User: The target is the spore coat protein U domain-containing protein from Ramlibacter sp.

Target sequence: MELRARNCLQVIAVSLALTGGLAQAAGNSSMAVSAVVVSKSNCKFSSGTMALNFGNVDPASTVDATASTSTGFTCNGSAPMATFFISAGDGLYSTGPGARRMQHATVVTEFMAYSLSLSPSSATVPKGSAQTLTVTGTIQPFQFQNVRAGTYQDTVVITLTP

Starting antibody Fv, numbered sequentially along each chain: VH: QVQLLQSGAELVRPGASVTLSCKASGYVFTYHVLHWVKQTPVRGLDWIGAFAPISGRSASNQKVKGRAILTADKSSSTAYMELRSLTSEDSAVYYCTRDEDGIYPPVWGTGTTVTVSS VL: DVLMTQTPLSLPVSLGGQASISCRSSQSLRLSKGGYLLEWYLQKPGQSPKLLIYKGSNRFSGVPDRFSGSGSGTDFTLKISRVETEDLGVYYCFQSQYEPFTFGGGTKLEIK

Predicted complex (target, then binder):
């Protein structure tokens, strides 16, 4: 019993060793987006939260930094088919519709722009059928290369509506 | 087009507090961070701190920690700096500035002169 | 705190001459792609400071091309290739890489 709980602590120690090596690289940044998922009426997500973690992003990279996460949901109702819509809010630090940014964890003045895509964003499916939402985040090179290194975070509300 | 209009000159006594205002126009107030900068003939320009209206977070120079309170009123697009426990060393011109994408302040306010005298 | 050392303190020039102002930081201001978080400002008498150069070498909108910024890591230079009367005033360098953000002490550009 007690030995199983200690395995979780060993996982933490392994994570610290990995971050120690990455901390020596100049300009590297760690980026994460959390999501609060909201279910309405006849539709329900299987989880109340999602996490989109880009990990460490090498500022010398010339390719997009991408991250993906998925969760299940179902929609019910009286009809044999259920229609749903899924939307993502603009996050905590947006500069307009769809203009999402993460804020630097310690530097008040620093933000990093990023984008999200949802798959699917709407559909009509048999009621009660198992569905999967995939959320994909993207940070383009010019977005992560022109900002201060460090940890960036945002929170987005994802709403499932019948 | 972007303007930062600052409040008028202040004459205050040592030990008192003063609140300086900075009215922003020409942009969406919550999209940019505002900074405060002090200027004296001896020390030149000194960064006081910054306030991000979108998050309500602030940072300040350790030299003024605990004395400088940075706030804003989003409905009036106005930033404020309250400076407490004034001494003659606080006599200066104070600027508010707006950053651009968190990197540099291209827009400067008109400045407010504060004179602390007994 | 990052110390910004600016030289000279006073720089007399002839109209039409060239000016060179130095700024040195106590820590590297390098961005990940070789840029750096260093700005140059000009303050004319009775006015607020105005941005000339951002991220070390980029001229701000409306700034004449006789102004140029250069440097690397900790050593930065502002050059003015042909000084005009509108260029007179006090020049400041500024770093925004590390809090607290810091200015250089200023260089007064004045007529010989």
């Amino acid at each position: 019993m007690e030995l199983r709980a200690r395995n979780c602590l060993q996982v933490i120690a392994v994570s610290l060793a990995l971050t120690g090596g990455l901390a020596q690289a100049a300009g590297n940044s760690s980026m994460a987006v959390s999501a609060v998922v909201v279910s309405k009426s006849n539709c329900k997500f299987s989880s109340g939260t999602m996490a989109l973690n880009f990990g460490n992003v090498d500022p010398a990279s010339t390719v997009d930094a991408t991250a993906s996460t998925s969760t299940g949901f179902t929609c019910n109702g009286s009809a044999p088919m259920a229609t749903f819509f899924i939307s993502a809010g603009d996050g905590l630090y947006s500069t307009g519709p769809g203009a999402r940014r993460m804020q630097h964890a310690t530097v008040v003045t620093e933000f990093m722009a990023y984008s999200l895509s949802l798959s699917p964003s709407s559909a009509t499916v048999p009621k009660g059928s198992a569905q999967t939402l995939t959320v994909t985040g993207t940070i383009q090179p010019f977005q992560f290369q022109n900002v201060r290194a460090g940890t960036y975070q945002d929170t987005v509300v994802i709403t499932l509506t019948p | 087009q972007v303007q930062l209009l600052q409040s008028g000159a202040e004459l205050v006594r040592p030990g008192a507090s003063v609140t300086l205002s900075c009215k922003a126009s020409g942009y969406v107030f919550t999209y940019h961070v505002l900074h405060w900068v002090k200027q004296t003939p001896v020390r030149g320009l000194d960064w006081i701190g910054a306030f991000a209206p979108i998050s309500g977070r602030s940072a300040s120079n350790q030299k003024v920690k605990g004395r400088a309170i940075l706030t804003a009123d989003k409905s009036s697009s106005t930033a404020y700096m309250e400076l407490r426990s004034l001494t003659s060393e606080d006599s200066a011109v104070y600027y508010c500035t707006r950053d651009e994408d968190g990197i540099y302040p291209p827009v400067w306010g008109t400045g407010t002169t504060v004179t602390v005298s007994s | 705190d990052v110390l910004m050392t600016q030289t000279p303190l006073s720089l007399p020039v002839s109209l039409g001459g060239q000016a060179s102002i130095s700024c040195r930081s106590s820590q590297s201001l390098r961005l990940s792609k070789g840029g750096y978080l260093l700005e140059w400002y000009l303050q004319k008498p009775g006015q607020s400071p105005k941005l000339l150069i951002y991220k070390g070498s980029n001229r701000f909108s409306g700034v004449p091309d006789r102004f140029s910024g250069s440097g690397s890591g900790t050593d930065f230079t502002l050059k003015i290739s042909r000084v005009e009367t509108e260029d007179l005033g006090v020049y400041y360098c500024f770093q925004s890489q590390y809090e607290p953000f810091t200015f250089g002490g200023g260089t007064k550009l004045e007529i010989k």

Expert: Every structure and binding effect discussed here is computed rather than measured.

User: Explain what VH D99K with VL Q97E does to binding.

Expert: It impairs predicted binding. In the starting design, VH D99 grazes target T109 and the VL Q97 backbone hydrogen-bonds to target R148. Both substitutions alter charge, but the variant has no reliable pose to show which matters.

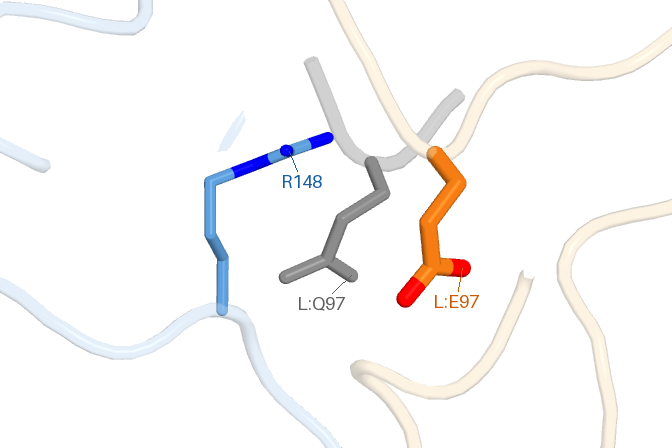
VL Q97E near target R148, with the old side chain gray, the new one orange and target residues blue. Throughout, dashed lines are the polar contacts of just the one model drawn; some don't hold up in repeat predictions, and the text doesn't count them.

User: Do VH V33N, H35T and G102S reduce affinity?

Expert: Yes, predicted affinity decreases. VH V33 packs against target T109, which the other two positions brush. No dependable pose emerges; polar asparagine may suit that spot less well than valine.

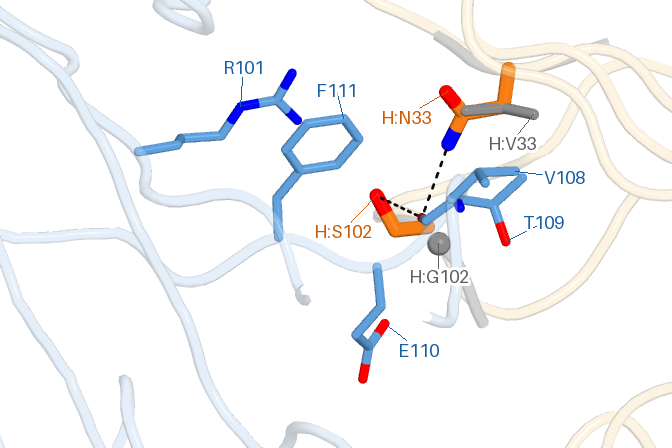
VH V33N and G102S near target T109, E110 and F111.

User: Do VH V33P and A52I with VL S32H sacrifice binding strength?

Expert: Yes, modelled strength falls. In the incumbent, VH V33 rests on target T109, VH A52 skims target Q103 and V108, and VL S32 meets target P59. Proline's rigidity or the larger side chains may interfere, though the variant's placement is uncertain.

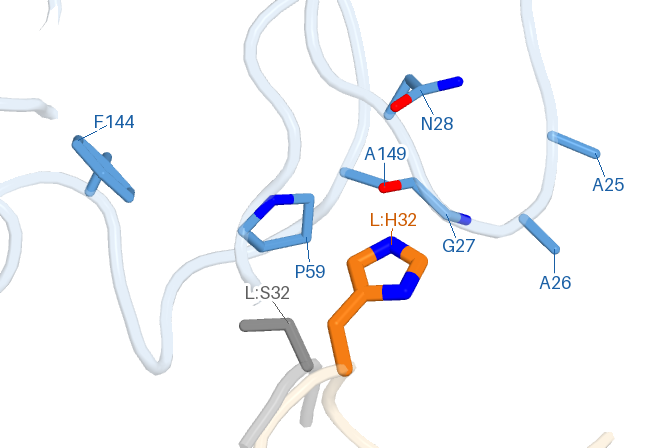
VL S32H near target P59 and F144.

User: Explain the effect of VH Y31N with VL G35I.

Expert: Predicted binding improves, making this the incumbent. In CDR-H1, the smaller asparagine keeps tyrosine's packing and backbone hydrogen bond at target T95, losing the bond to G96. VL I35 now grazes target N146, and VL L31 gains packing on target V147. That added contact may help, but neither substitution is isolated.

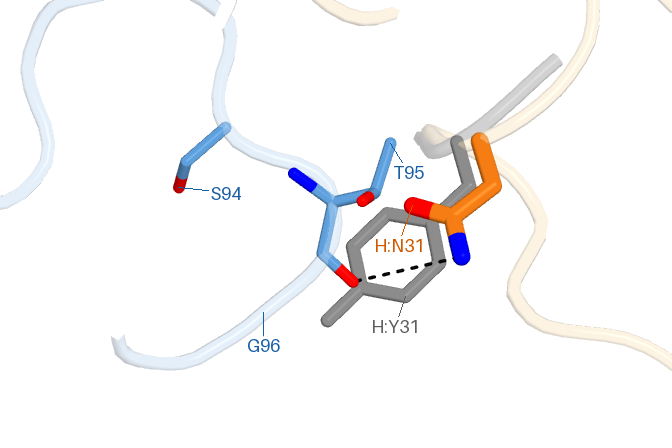
VH Y31N beside target S94, T95 and G96.

User: Do VH S55Q and R57L lower affinity?

Expert: Yes, computed affinity drops sharply, with no credible pose. Both CDR-H2 residues hydrogen-bond to target Q103 in the incumbent. VH S55 also packs on target Y93, while VH R57 lies against target V108 and bonds to the backbone of H104 and A105. Leucine's side chain cannot make those bonds.

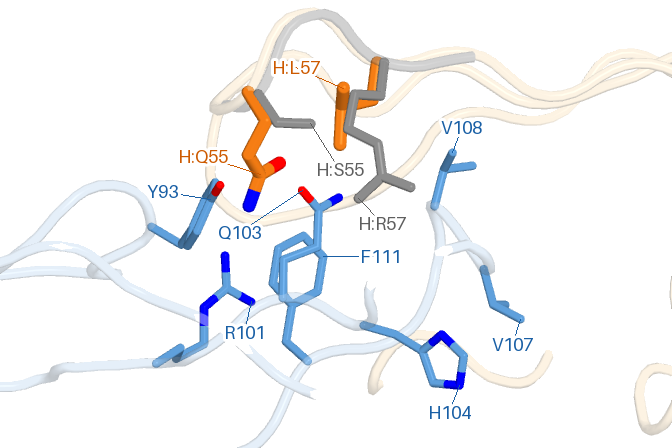
VH R57L and S55Q overlaid on the earlier pose, near target Y93, Q103 and H104.

User: Do VH S55H and R57E with VL I35K cost binding strength?

Expert: Yes, the predicted loss is large, and the pose is unresolved. Glutamate cannot donate hydrogen bonds to backbone carbonyls as arginine can, which probably matters more than disturbing VL I35's light contact with target N146.

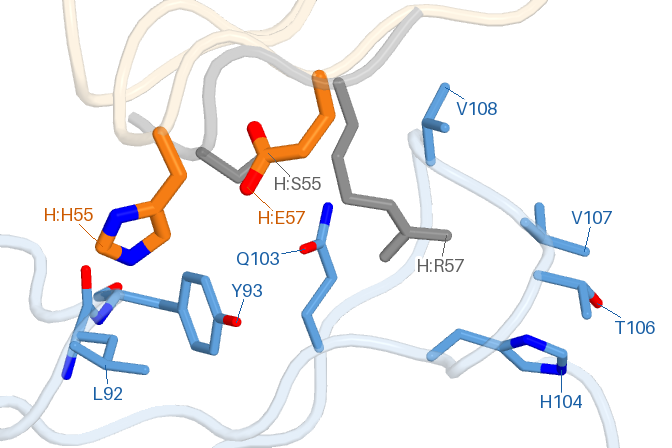
VH R57E and S55H overlaid on the earlier pose, near target Y93, Q103 and H104.

User: Explain how VH D99K with VL L31Y affects binding.

Expert: It weakens predicted binding, leaving no reliable pose. VL L31 nestles against target N146, V147 and R148, where tyrosine may be too bulky. However, VH D99K recurs from an earlier weaker variant and could be responsible.

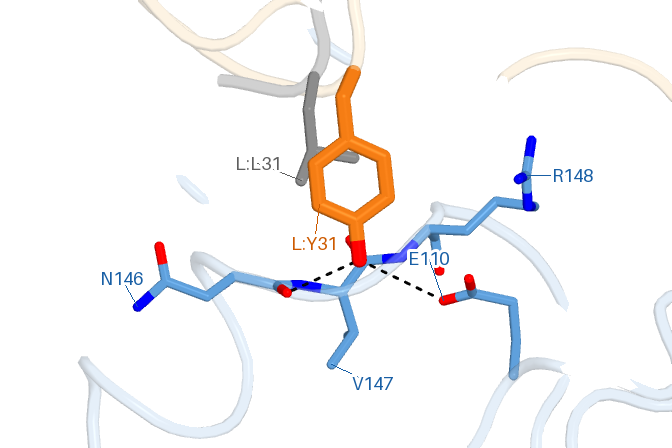
VL L31Y beside target N146, V147 and R148.

User: Do VH N31T and R57W with VL S96W reduce affinity?

Expert: Yes, expected affinity falls steeply, and no pose is convincing. All three original residues make hydrogen bonds: VH N31 to target T95, VL S96 through its backbone to target R148, and VH R57 around target Q103. Tryptophan probably cannot reproduce arginine's several bonds.

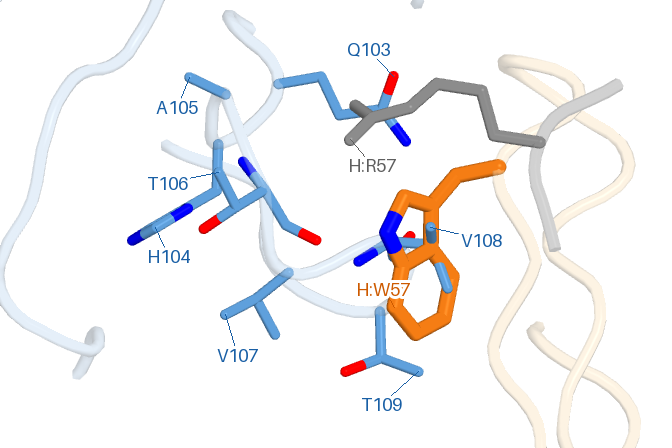
VH R57W overlaid on the earlier pose, near target Q103, H104 and A105.

User: Do VH H35M, S58E and A59S sacrifice strength?

Expert: No, predicted strength is about the same, so the incumbent stays. VH positions 35 and 58 still skim target T109 and V108 respectively, while VH 59 loosens its packing on V108. These peripheral contacts appear tolerant.

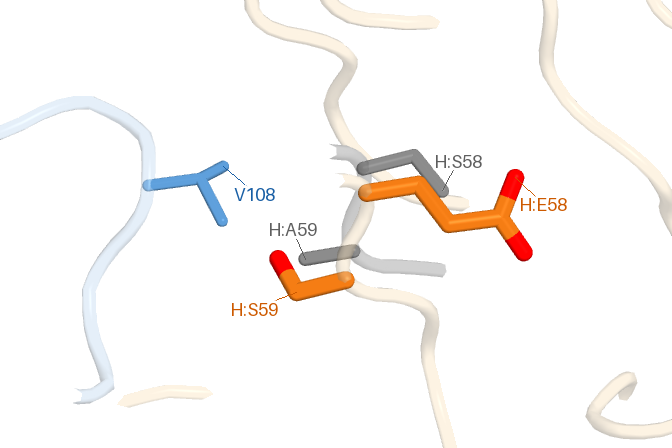
VH A59S and S58E beside target V108.

User: Explain what VH Y104K with VL F101Y does.

Expert: It enhances predicted binding and becomes the incumbent. In CDR-L3, phenylalanine only brushes target T109 and R148, whereas tyrosine, with its added hydroxyl, hydrogen-bonds to both. That plausibly helps, though VH 104, with no steady contact before or after, may also contribute.

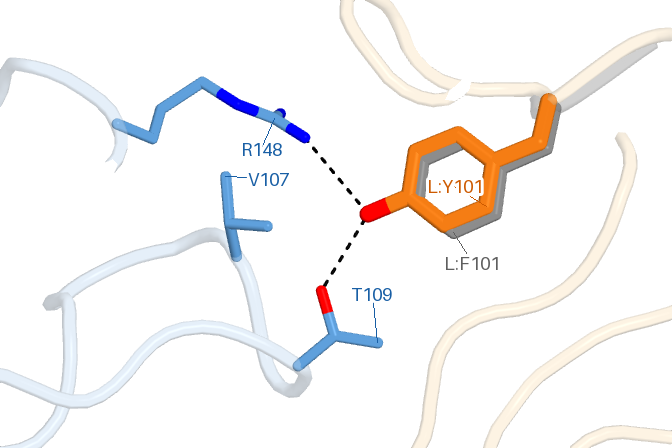
VL F101Y near target V107, T109 and R148.

User: Do VH R57Y and K104D decrease affinity?

Expert: Yes, modelled affinity decreases greatly, without a trustworthy pose. Tyrosine's single hydroxyl seems unlikely to replace arginine's bonds to target Q103, H104 and A105. The charge reversal at VH 104 could add to the loss.

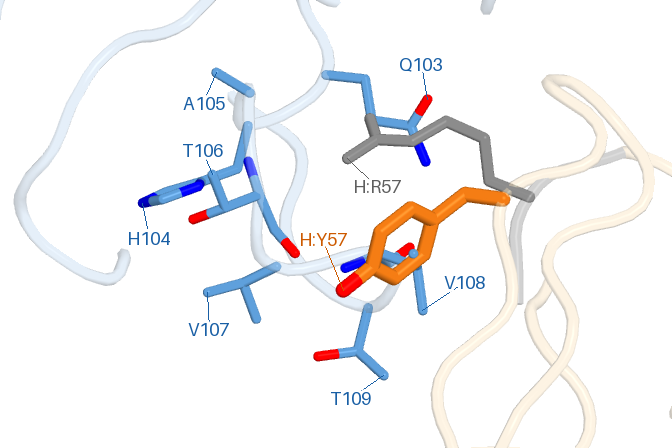
VH R57Y overlaid on the earlier pose, near target Q103, H104 and A105.

User: Do VH R57H and VL E99L give up binding strength?

Expert: Yes, computed strength is much lower, and the placement is unclear. VL E99 merely grazes target V107 and V108, so the likelier cause is histidine lacking arginine's reach toward the target backbone.

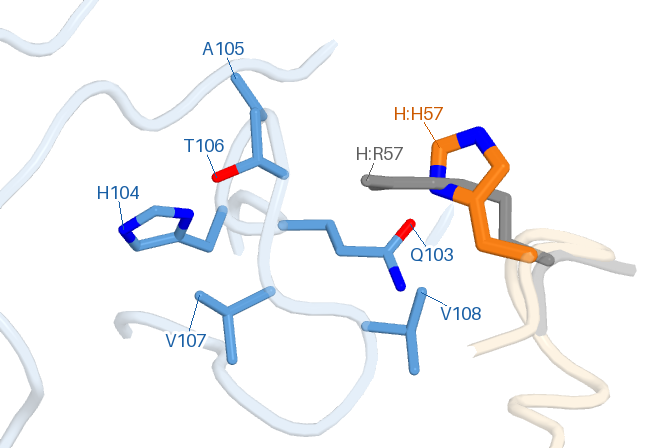
VH R57H overlaid on the earlier pose, near target Q103, H104 and A105.

User: Explain the effect of VH A52S, E100Q and P105L.

Expert: Predicted binding strengthens, and all three enter the incumbent. VH S52 brushes target Q103, V108 and F111 as alanine does, and neither CDR-H3 position makes steady contact before or after. Elsewhere, VL L37 gains packing on target R148, but the contacts do not clearly explain the gain.

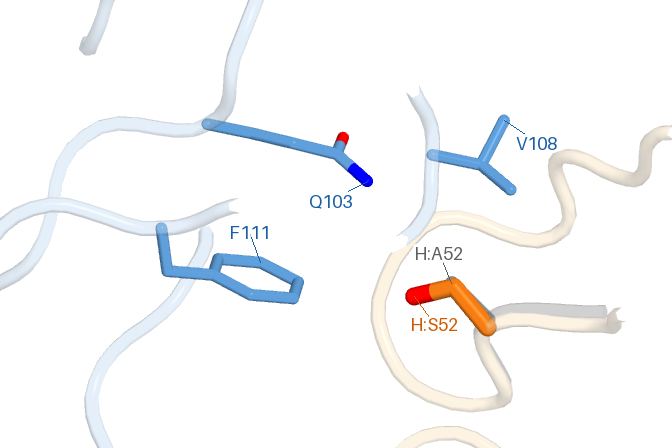
VH A52S near target Q103, V108 and F111.

User: Do VH S52Q and S58G reduce affinity?

Expert: Yes, predicted affinity drops substantially. VH Q52 now packs on target Y93, and VH G58 still skims target V108. Despite some new contacts, VH I54 loses target F111, VL L31 loses target N146, and VH N31's hydrogen bond moves from target T95 to S94. The longer glutamine may displace the interface, or glycine may loosen CDR-H2.

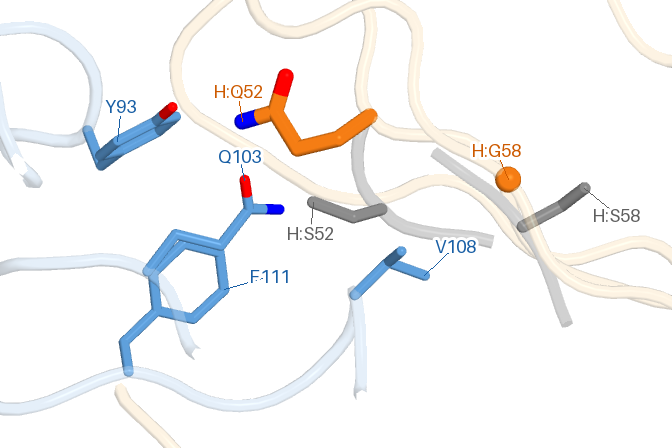
VH S52Q and S58G near target Y93, Q103, V108 and F111.

User: Do VL S96E and Y101Q sacrifice strength?

Expert: Yes, modelled strength declines. VL E96 keeps the backbone bond to target R148 but brings negative charge close to target E110. VL Q101 loses tyrosine's hydrogen bond to target T109, and VL S32 loses one to the target Q145 backbone. Repulsion and lost bonds may both count.

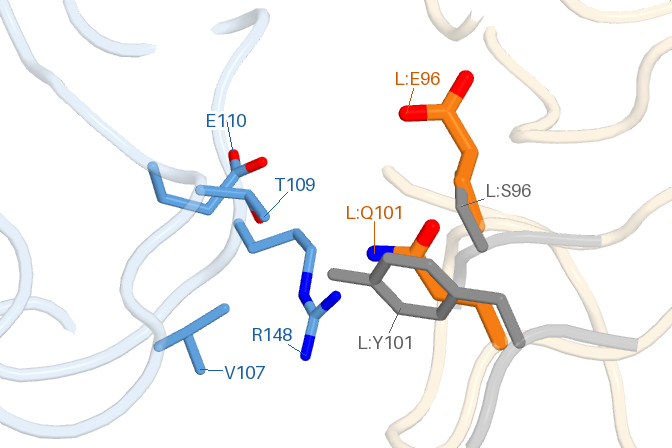
VL Y101Q and S96E near target T109, E110 and R148.

User: Explain what VL K33M and L37S do to binding.

Expert: They enhance predicted binding, giving a new incumbent. VL 33 has no steady contact either way, and VL S37 gives up leucine's packing on target R148. VL L31 shifts from target V147 to R148, VL S32 packs on target Q145, and VH H35 on target T109, while VL S96 loses its bond to R148. The smaller serine may let CDR-L1 settle differently.

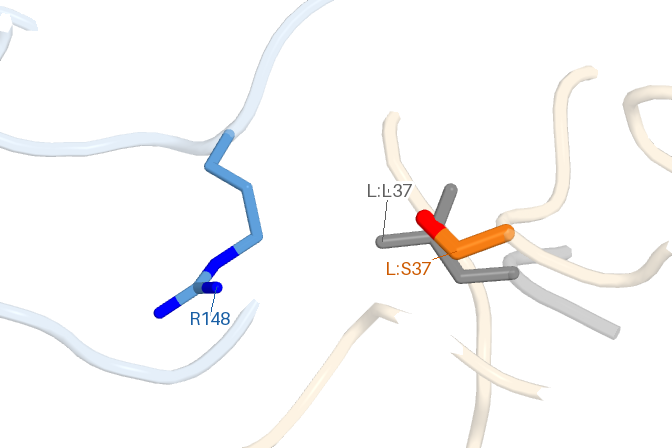
VL L37S near target R148.

User: Do VH S55N and VL S96M lower affinity?

Expert: Yes, expected affinity is far lower, with no reliable pose. VH S55 fits against target Y93 and bonds to Q103, while VL S96 now only grazes target R148. Either site may lack room for a larger residue.

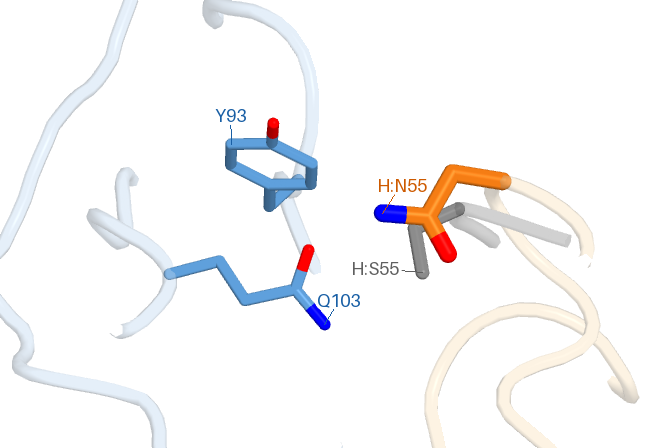
VH S55N overlaid on the earlier pose, beside target Y93 and Q103.

User: Which design is best overall?

Expert: The last incumbent, carrying VH Y31N, A52S, E100Q, Y104K and P105L with VL K33M, G35I, L37S and F101Y. It is predicted to bind far better than the start, with a confidently modelled interface.

Its sequence: VH: QVQLLQSGAELVRPGASVTLSCKASGYVFTNHVLHWVKQTPVRGLDWIGAFSPISGRSASNQKVKGRAILTADKSSSTAYMELRSLTSEDSAVYYCTRDQDGIKLPVWGTGTTVTVSS VL: DVLMTQTPLSLPVSLGGQASISCRSSQSLRLSMGIYSLEWYLQKPGQSPKLLIYKGSNRFSGVPDRFSGSGSGTDFTLKISRVETEDLGVYYCFQSQYEPYTFGGGTKLEIK

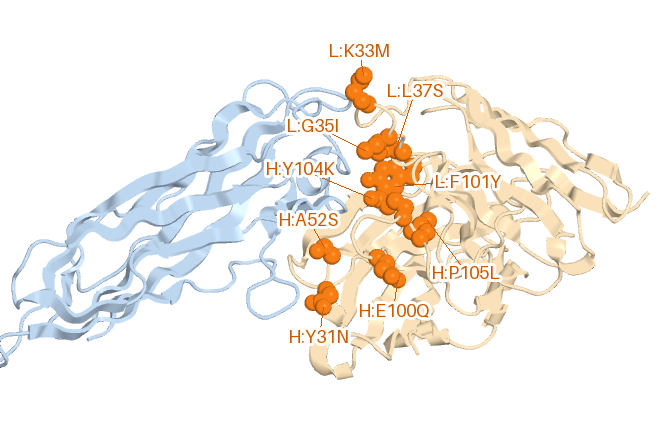
The final complex, target pale blue and binder pale orange, with side chains that differ from the start as orange spheres.

User: What does this target want from a binder?

Expert: The predictions favor a long hydrogen-bond donor, VH R57, reaching target Q103 and the H104 and A105 backbone. Beside it, they favor small, polar VH S55 at target Y93 and Q103, and hydrophobic VH I54 on Y93 and F111. Target T109 takes packing from VH V33 and H35 and a hydrogen bond from VL Y101. In the final model, VH N31 bonds to target T95 and R101, and positively charged VH K104 forms a salt bridge with target E110.

Along target Q145 to R148, they favor packing from VL L31, S32 and I35, with hydrogen bonds from VL S32, K55 and the Q97 backbone.

They disfavor replacing VH R57, enlarging VH 52 much beyond serine, enlarging VH S55 or VL S96, lysine at VH 99, and negative charge near target E110. Each warning is an inference, since these substitutions always come with others.